# Fitting a minibinder to the strands of a C2 domain protein

A surface built from beta strands poses a double chemical problem: a partner must satisfy exposed backbone groups while accommodating a mixture of greasy, aromatic and charged side chains. Here that surface belongs to a C2 domain-containing protein from Putridiphycobacter roseus, and the partner is an 83-residue minibinder.

Target sequence: MFTACQKKGCQTIYAINYSPSAEKQDGSCIYYTKGNISKIELSNFPKMDLNNEPWDADSPADIFIRYTDSMDVVKYQTAELVDVNDVVSWIFPLPIGFNKNEGVVYFKVYEADDFTVESMGIIPLDFDAYMHEANNELNKYPDSIMVSQDEIELKIFVDWTV

Starting binder: DPEARLYELAREALEIVDAGGPDALDAARDYLAERVPEYEVRVKDLSDRPYRHDGVQVAVSGDSIIVSNGYISFSFIPKSLLQ

This is the structural model for those sequences.
């Protein structure tokens, strides 16, 4: 008596081609292994410094972000936005690339003046949580990642690639 | 897409700055002002900053758009916001 062939496919939930109807794993799984940051949106930040005073007494803050690896090596620095009052964003025509397994990265938000910078806060992010460490279909390879810590809220826009 | 359009125009204006000469910044500003009359174009010299970003970047605050190469920053402010 011939057994009907089992439906073969990719059974790994975080794979691009995950097939929930597959009865056997056949080695066909495809994954995104890289991402490209195309935009960062800053939707909230501290309005006062650590002494509970305005960052700049005479004008709104000037803000930029440093993107670092886990060893605090700067991978990218954004342009400074002047006199920030609203939701702000940085658009990267040459996107900032990353690979899976790079570890925790940091988005460090600074207030700038002519000669010094002050930290507004630091947001850690582990991109692997949205890749091979994703635990369901709803949190894998999102178009954007919302991260927040204290008064800082960032939205990281990602284009995922194989 | 205003960000993409202003990015490309600003890159052309930066080539005017790179060509140099005593009026290069004014020529670059005029180049932009002629091509985007709906914006007030402002130029900021970043040469004295102790920190510097790489490449040409675009940033947005409200309806205003900034394009910067780390040495020169062009700000495009909609004239409707200046009324």
């Amino acid at each position: 008596m011939f057994t009907a062939c089992q439906k073969k496919g990719c059974q790994t939930i975080y794979a691009i081609n995950y097939s929930p109807s597959a009865e056997k794993q056949d080695g066909s799984c495809i994954y995104y292994t890289k991402g490209n940051i195309s935009k960062i949106e800053l939707s909230n930040f501290p309005k006062m410094d650590l002494n509970n005073e305005p960052w700049d007494a005479d004008s709104p803050a000037d803000i930029f972000i440093r993107y670092t690896d886990s060893m605090d090596v700067v991978k990218y620095q954004t342009a400074e936005l002047v006199d920030v009052n609203d939701v702000v964003s940085w658009i990267f025509p040459l996107p900032i690339g990353f690979n899976k397994n790079e570890g925790v990265v940091y988005f460090k938000v600074y207030e700038a003046d002519d000669f010094t910078v002050e930290s507004m806060g630091i947001i850690p992010l582990d991109f692997d949580a949205y890749m091979h460490e994703a635990n369901n279909e709803l949190n894998k390879y999102p178009d954007s990642i919302m991260v927040s810590q204290d008064e800082i809220e960032l939205k990281i826009f990602v284009d995922w690639t194989v | 897409d205003p960000e993409a359009r202003l990015y490309e125009l600003a890159r052309e204006a930066l080539e005017i700055v790179d060509a140099g000469g005593p009026d290069a910044l004014d020529a670059a500003r005029d180049y932009l002002a002629e091509r985007v009359p709906e914006y007030e174009v402002r130029v900021k010299d970043l040469s004295d900053r102790p920190y510097r970003h790489d490449g040409v970047q675009v940033a947005v605050s409200g309806d205003s758009i900034i394009v910067s190469n780390g040495y020169i920053s062009f700000s495009f402010i909609p004239k409707s916001l200046l009324q």

All structures and outcomes here come from computer prediction, and none has been measured. Each mutant is made from, and compared with, the working design, meaning the best so far. Residues belong to the binder unless assigned to the target.

## Mutant 1

Problem: What happens on changing proline 50 to alanine and glutamine 57 to arginine?

Solution: Predicted affinity falls, so the starting design stays. Loop residue Pro50 originally rests against target Phe115, while Gln57, in the second strand, hydrogen-bonds to target Tyr76 and the backbone of target Gln77 and Ala79. The mutant cannot be placed reliably, and either mutation could be responsible.

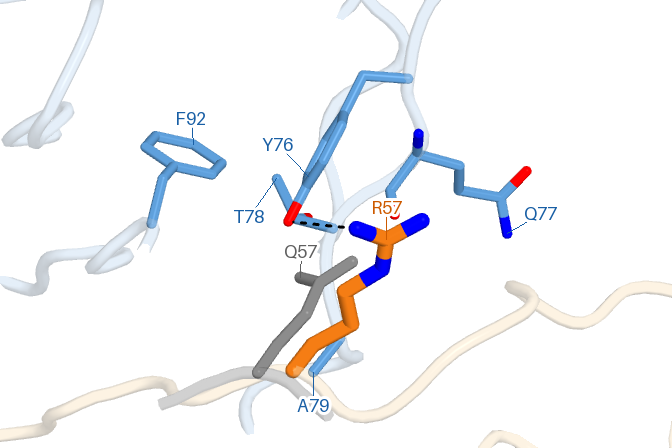
Glutamine 57 (gray) to arginine (orange), with target residues including Tyr76, Gln77 and Ala79 in blue. Throughout, dashed lines are the polar contacts of just the one model drawn; only those that persist from model to model count as bonds in the text.

## Mutant 2

Problem: What does changing glutamate 8 to alanine do?

Solution: Predicted affinity is essentially unchanged, and the mutation is not kept. Glu8, in the first helix, has no lasting target contact, which may explain this, though the mutant's placement is uncertain.

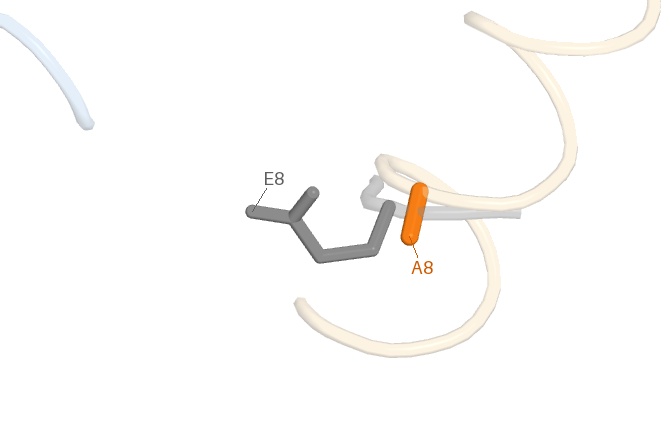
Glutamate 8 to alanine, with no target residue near enough to draw.

## Mutant 3

Problem: How do glutamine 57 to aspartate and isoleucine 66 to glutamine fare?

Solution: The pair is predicted to boost binding and enters the working design. Asp57 keeps the hydrogen bond to target Ala79's backbone and meets target Phe92, giving up the bonds to target Tyr76 and Gln77. In the third strand, Gln66 lies against target Leu81, as isoleucine does. Tyr51 loses its bond to target Asp113's backbone. These contacts do not readily explain the gain, and neither mutation can be credited alone.

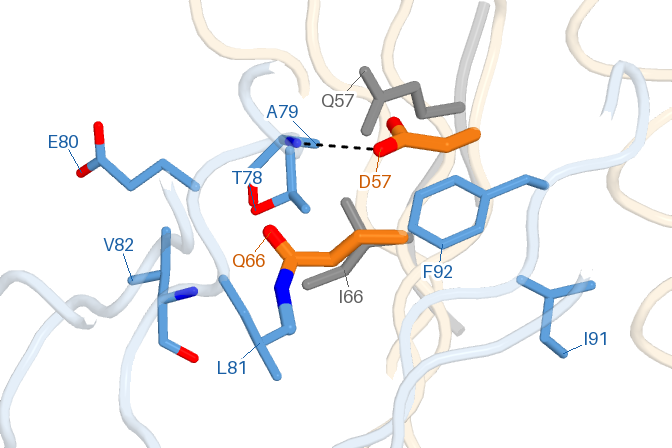
Glutamine 57 to aspartate and isoleucine 66 to glutamine, near target Ala79, Leu81 and Phe92.

## Mutant 4

Problem: What follows from changing aspartate 57 to methionine?

Solution: Predicted affinity decreases, so Asp57 remains. Methionine spreads across target Tyr76, Thr78, Ala79, Trp90 and Phe92 but loses the hydrogen bond to the target backbone. That bond may be worth more than added nonpolar contact.

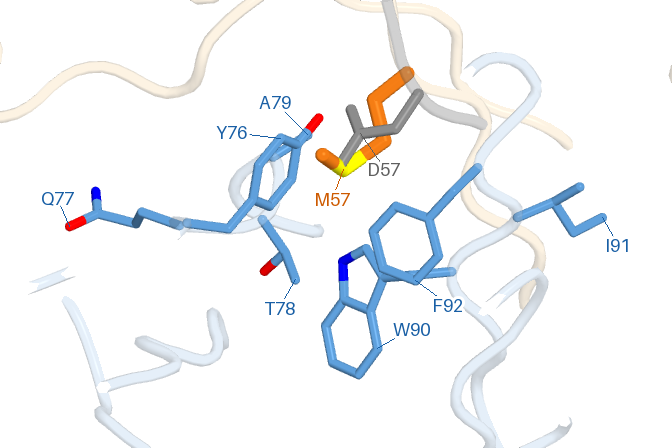
Aspartate 57 to methionine, among target Tyr76, Ala79, Trp90 and Phe92.

## Mutant 5

Problem: What about aspartate 57 to leucine with alanine 59 to aspartate?

Solution: The predicted effect is strongly negative, and both are discarded. No dependable complex emerges. Leucine's side chain cannot reproduce Asp57's hydrogen bond, and Asp59 would put charge where the second strand meets hydrophobic target Leu81 and Trp90. Either could be costly.

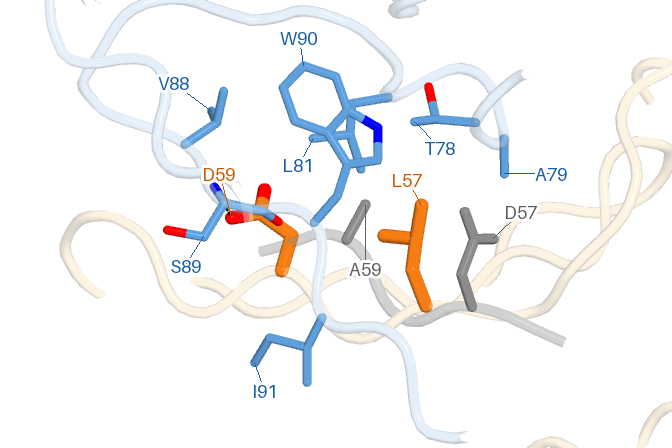
Aspartate 57 to leucine and alanine 59 to aspartate, near target Ala79, Leu81 and Trp90.

## Mutant 6

Problem: How does the design respond to aspartate 48 to glutamate and valine 60 to alanine?

Solution: Predicted affinity falls sharply, and neither is kept. Loop residue Asp48 only grazes target Asp114 and Phe115, whereas Val60 pairs backbone to backbone with target Ser89. Alanine favors strands less than valine and might loosen that pairing, but the mutant's position is unresolved and the mutations are not separated.

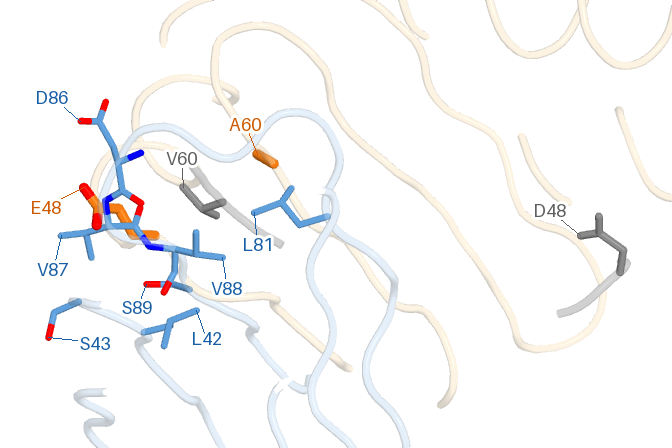
Valine 60 to alanine and aspartate 48 to glutamate, overlaid on the earlier pose, with target Val87, Val88 and Ser89.

## Mutant 7

Problem: What is the effect of alanine 59 to serine?

Solution: It is predicted to diminish binding greatly, so Ala59 stays. Alanine's methyl group nestles against target Leu81 and Trp90, while the mutant has no trustworthy placement. Burying a polar group here is probably expensive, which also fits the result with aspartate.

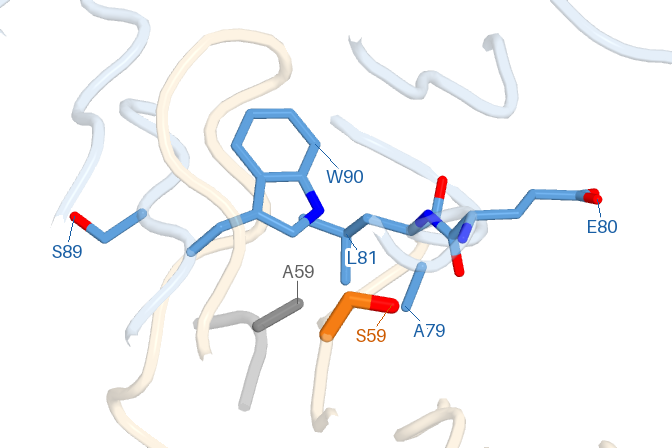
Alanine 59 to serine, overlaid on the earlier pose beside target Leu81 and Trp90.

## Mutant 8

Problem: What comes of aspartate 57 to histidine and valine 60 to phenylalanine?

Solution: Predicted affinity decreases, and the working design stands. His57 hydrogen-bonds to target Tyr76 instead of target Ala79's backbone. Phe60 preserves the strand pairing and reaches target Ile91. Gly62 gains a backbone bond to target Val87, but Glu3 and Tyr7 lose touch with target Ile91 and Pro93. Perhaps the bulky ring displaces the first helix, though the loss of Asp57 may suffice.

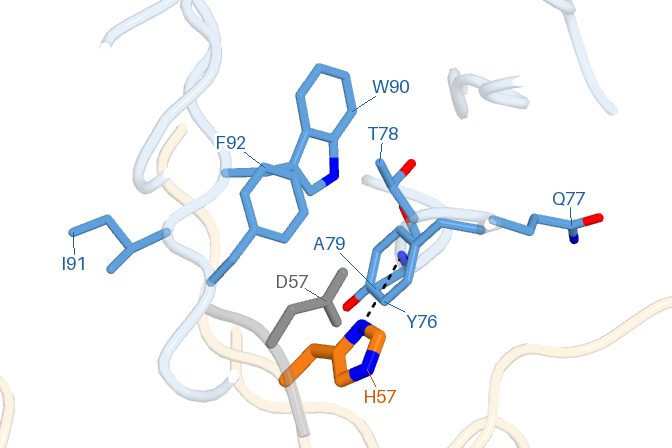
Aspartate 57 to histidine, near target Tyr76, Ala79 and Phe92.

## Mutant 9

Problem: How do valine 60 to isoleucine and glutamine 66 to leucine compare with the working design?

Solution: The predicted effect is about neutral, and neither is adopted. Ile60 keeps the backbone bond to target Ser89 and adds contact with target Ile91, while Leu66 only skims target Leu81. Asp57 gains a bond to target Tyr76. Gains and losses may cancel.

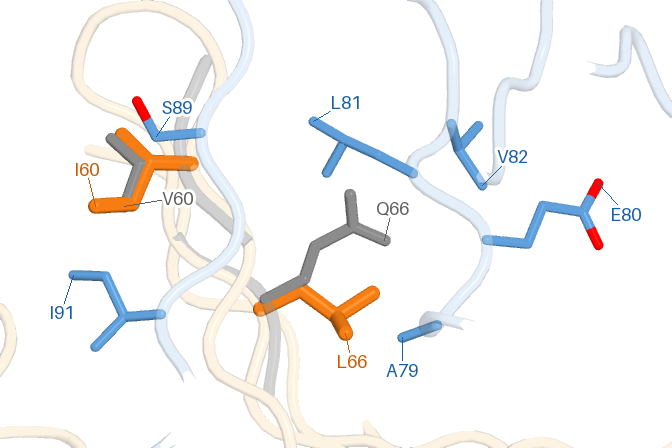
Valine 60 to isoleucine and glutamine 66 to leucine, with target Leu81, Ser89 and Ile91.

## Mutant 10

Problem: What happens on changing histidine 53 to leucine?

Solution: Predicted affinity rises sharply, giving a new working design. In the loop before the second strand, His53 leans on and hydrogen-bonds to target Tyr76. Leucine instead settles against target Thr78 and Ala79, and Asp57 and the Val56 backbone now bond to that tyrosine. Leucine plausibly supplies a nonpolar fit while freeing the tyrosine for other partners.

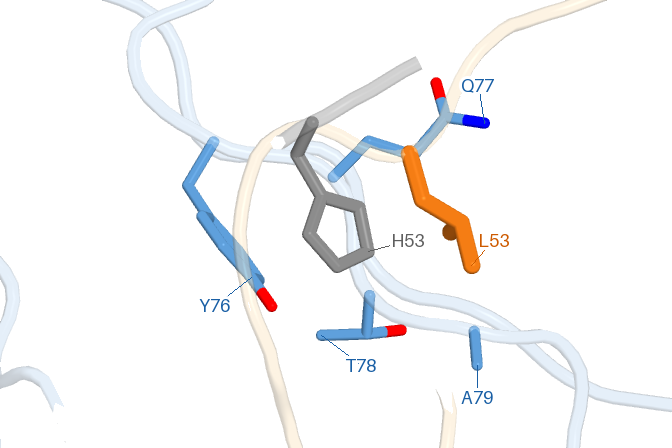
Histidine 53 to leucine, beside target Tyr76, Thr78 and Ala79.

## Mutant 11

Problem: What does changing tyrosine 51 to aspartate do?

Solution: Predicted affinity falls steeply, so Tyr51 is retained. Its ring extends from the loop onto target Phe64, Gln77 and Val117, whereas aspartate scarcely reaches target Arg66 and Gln77. The new bonds to target Tyr76 also vanish, suggesting that the ring anchors the loop.

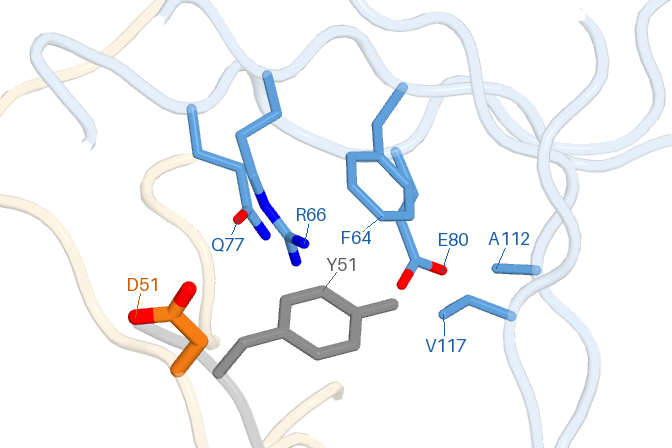
Tyrosine 51 to aspartate, with target Phe64, Arg66, Gln77 and Val117.

## Mutant 12

Problem: How does aspartate 54 to leucine fare?

Solution: The predicted effect is strongly negative, and Asp54 stays. Both side chains merely brush the target around its Tyr76 and Gln77, so direct contacts explain little. However, Asp57 loses contact with target Trp90, and Val58 with target Pro93. Aspartate may support a loop shape that positions the strand.

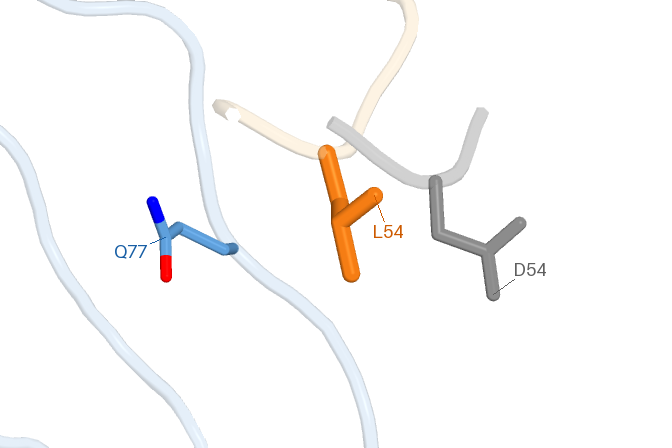
Aspartate 54 to leucine, near target Gln77.

## Mutant 13

Problem: What follows from serine 61 to lysine with serine 68 to threonine?

Solution: Together they are predicted to diminish binding greatly and are dropped. Ser61, in the second strand, lightly touches the target around its Leu81 and Val88; Ser68, in the third, just reaches target Ala79. Without a reliable model of the mutant complex, the cause stays open.

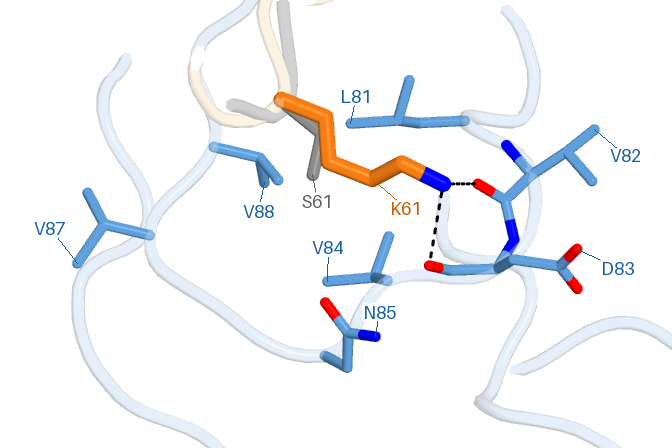
Serine 61 to lysine, near target Leu81, Val84 and Val88.

## Mutant 14

Problem: What follows from glycine 55 to serine with serine 61 to lysine?

Solution: Predicted affinity increases, and both join the working design. Loop residue Ser55 makes fuller contact with target Tyr76 than glycine does. Lys61 lies along target Val88 and hydrogen-bonds to the backbone of target Val82 and Asp83, a role suited to its long chain and amino tip. Lys44 also gains a salt bridge to target Glu80. Neither mutation is isolated, but Lys61 is tolerated here, which casts suspicion on Thr68 in the previous mutant.

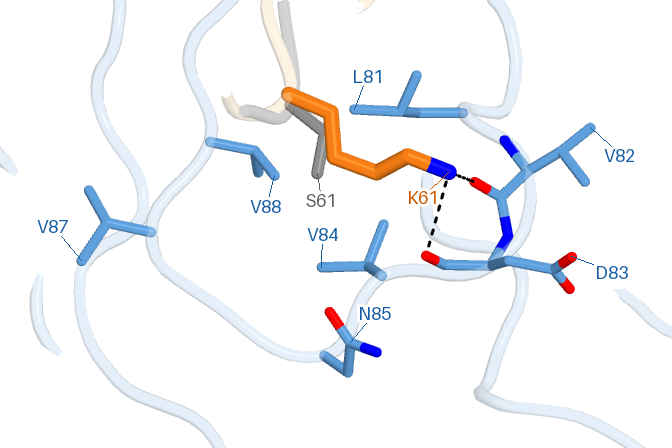
Serine 61 to lysine, with target Val82, Asp83 and Val88.

## Mutant 15

Problem: What does tyrosine 51 to aspartate do in this working design?

Solution: Predicted affinity again decreases greatly, and tyrosine stays. Tyr51 now contacts target Phe64, Ala112, Phe115 and Val117, and hydrogen-bonds to target Glu80 and the backbone of target Asp114. Aspartate manages only glancing contact with target Arg66 and Gln77. It seems too short, and unsuitably charged, for a hydrophobic patch with an acidic rim.

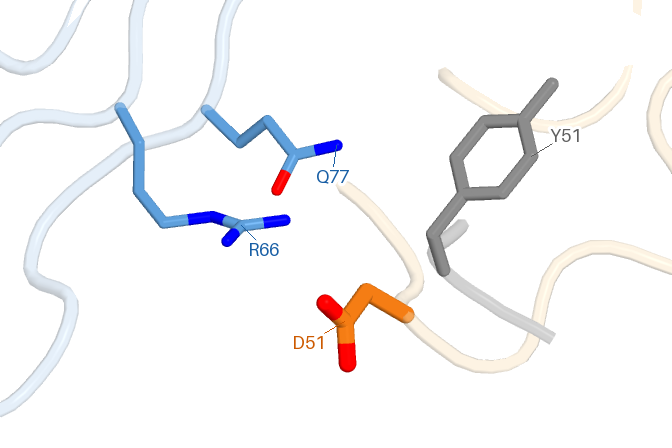
Tyrosine 51 to aspartate, with the old binder overlaid on the new pose near target Arg66 and Gln77.

## Mutant 16

Problem: What is the effect of proline 50 to serine and lysine 61 to tyrosine?

Solution: Predicted affinity falls, and neither is kept. Ser50 gives up proline's contact with target Phe115. Tyr61 rests on target Leu81 without lysine's bonds to the target backbone, and Lys44's salt bridge to target Glu80 disappears. Either mutation could account for the decline.

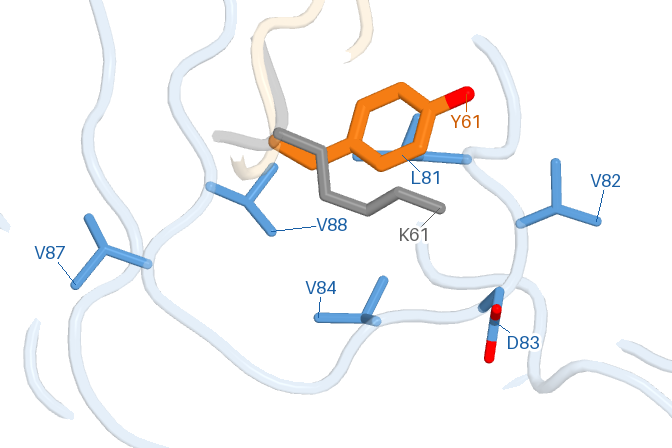
Lysine 61 to tyrosine, near target Leu81, Val82 and Asp83.

## What this target wants

The best design is mutant 14, with predicted affinity far above the start. It carries histidine 53 to leucine, glycine 55 to serine, glutamine 57 to aspartate, serine 61 to lysine and isoleucine 66 to glutamine.

Final binder: DPEARLYELAREALEIVDAGGPDALDAARDYLAERVPEYEVRVKDLSDRPYRLDSVDVAVKGDSIQVSNGYISFSFIPKSLLQ

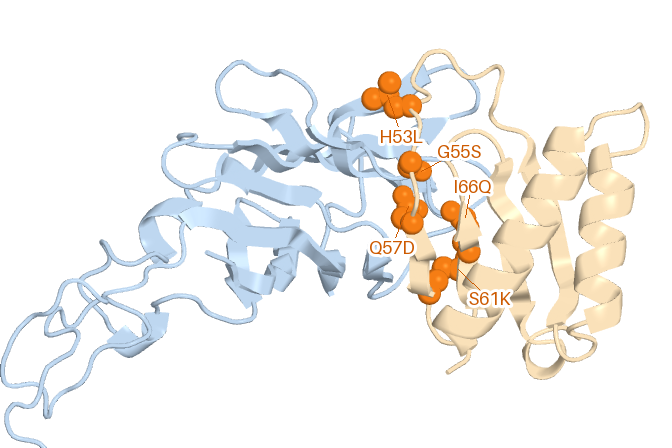
The final complex, with the target pale blue, the binder pale orange and the mutated side chains as orange spheres.

The predictions favor a binder strand whose Val58 and Val60 backbones pair with target Ile91 and Ser89. Along it, they favor small, nonpolar Ala59 against target Leu81 and Trp90, a short hydrogen-bond acceptor at 57 for target Ala79's backbone, and beta-branched valine or isoleucine at 60.

In the loop, they favor aromatic Tyr51 on the patch around target Phe64, leucine at 53 and aspartate at 54. Pro50, Ser55, Lys61 and Gln66 also belong to the favored design, though their evidence comes only from paired mutations.

The predictions argue against polarity at 59, aspartate at 51, leucine at 54, and trading the hydrogen bond at 57 for greasy bulk.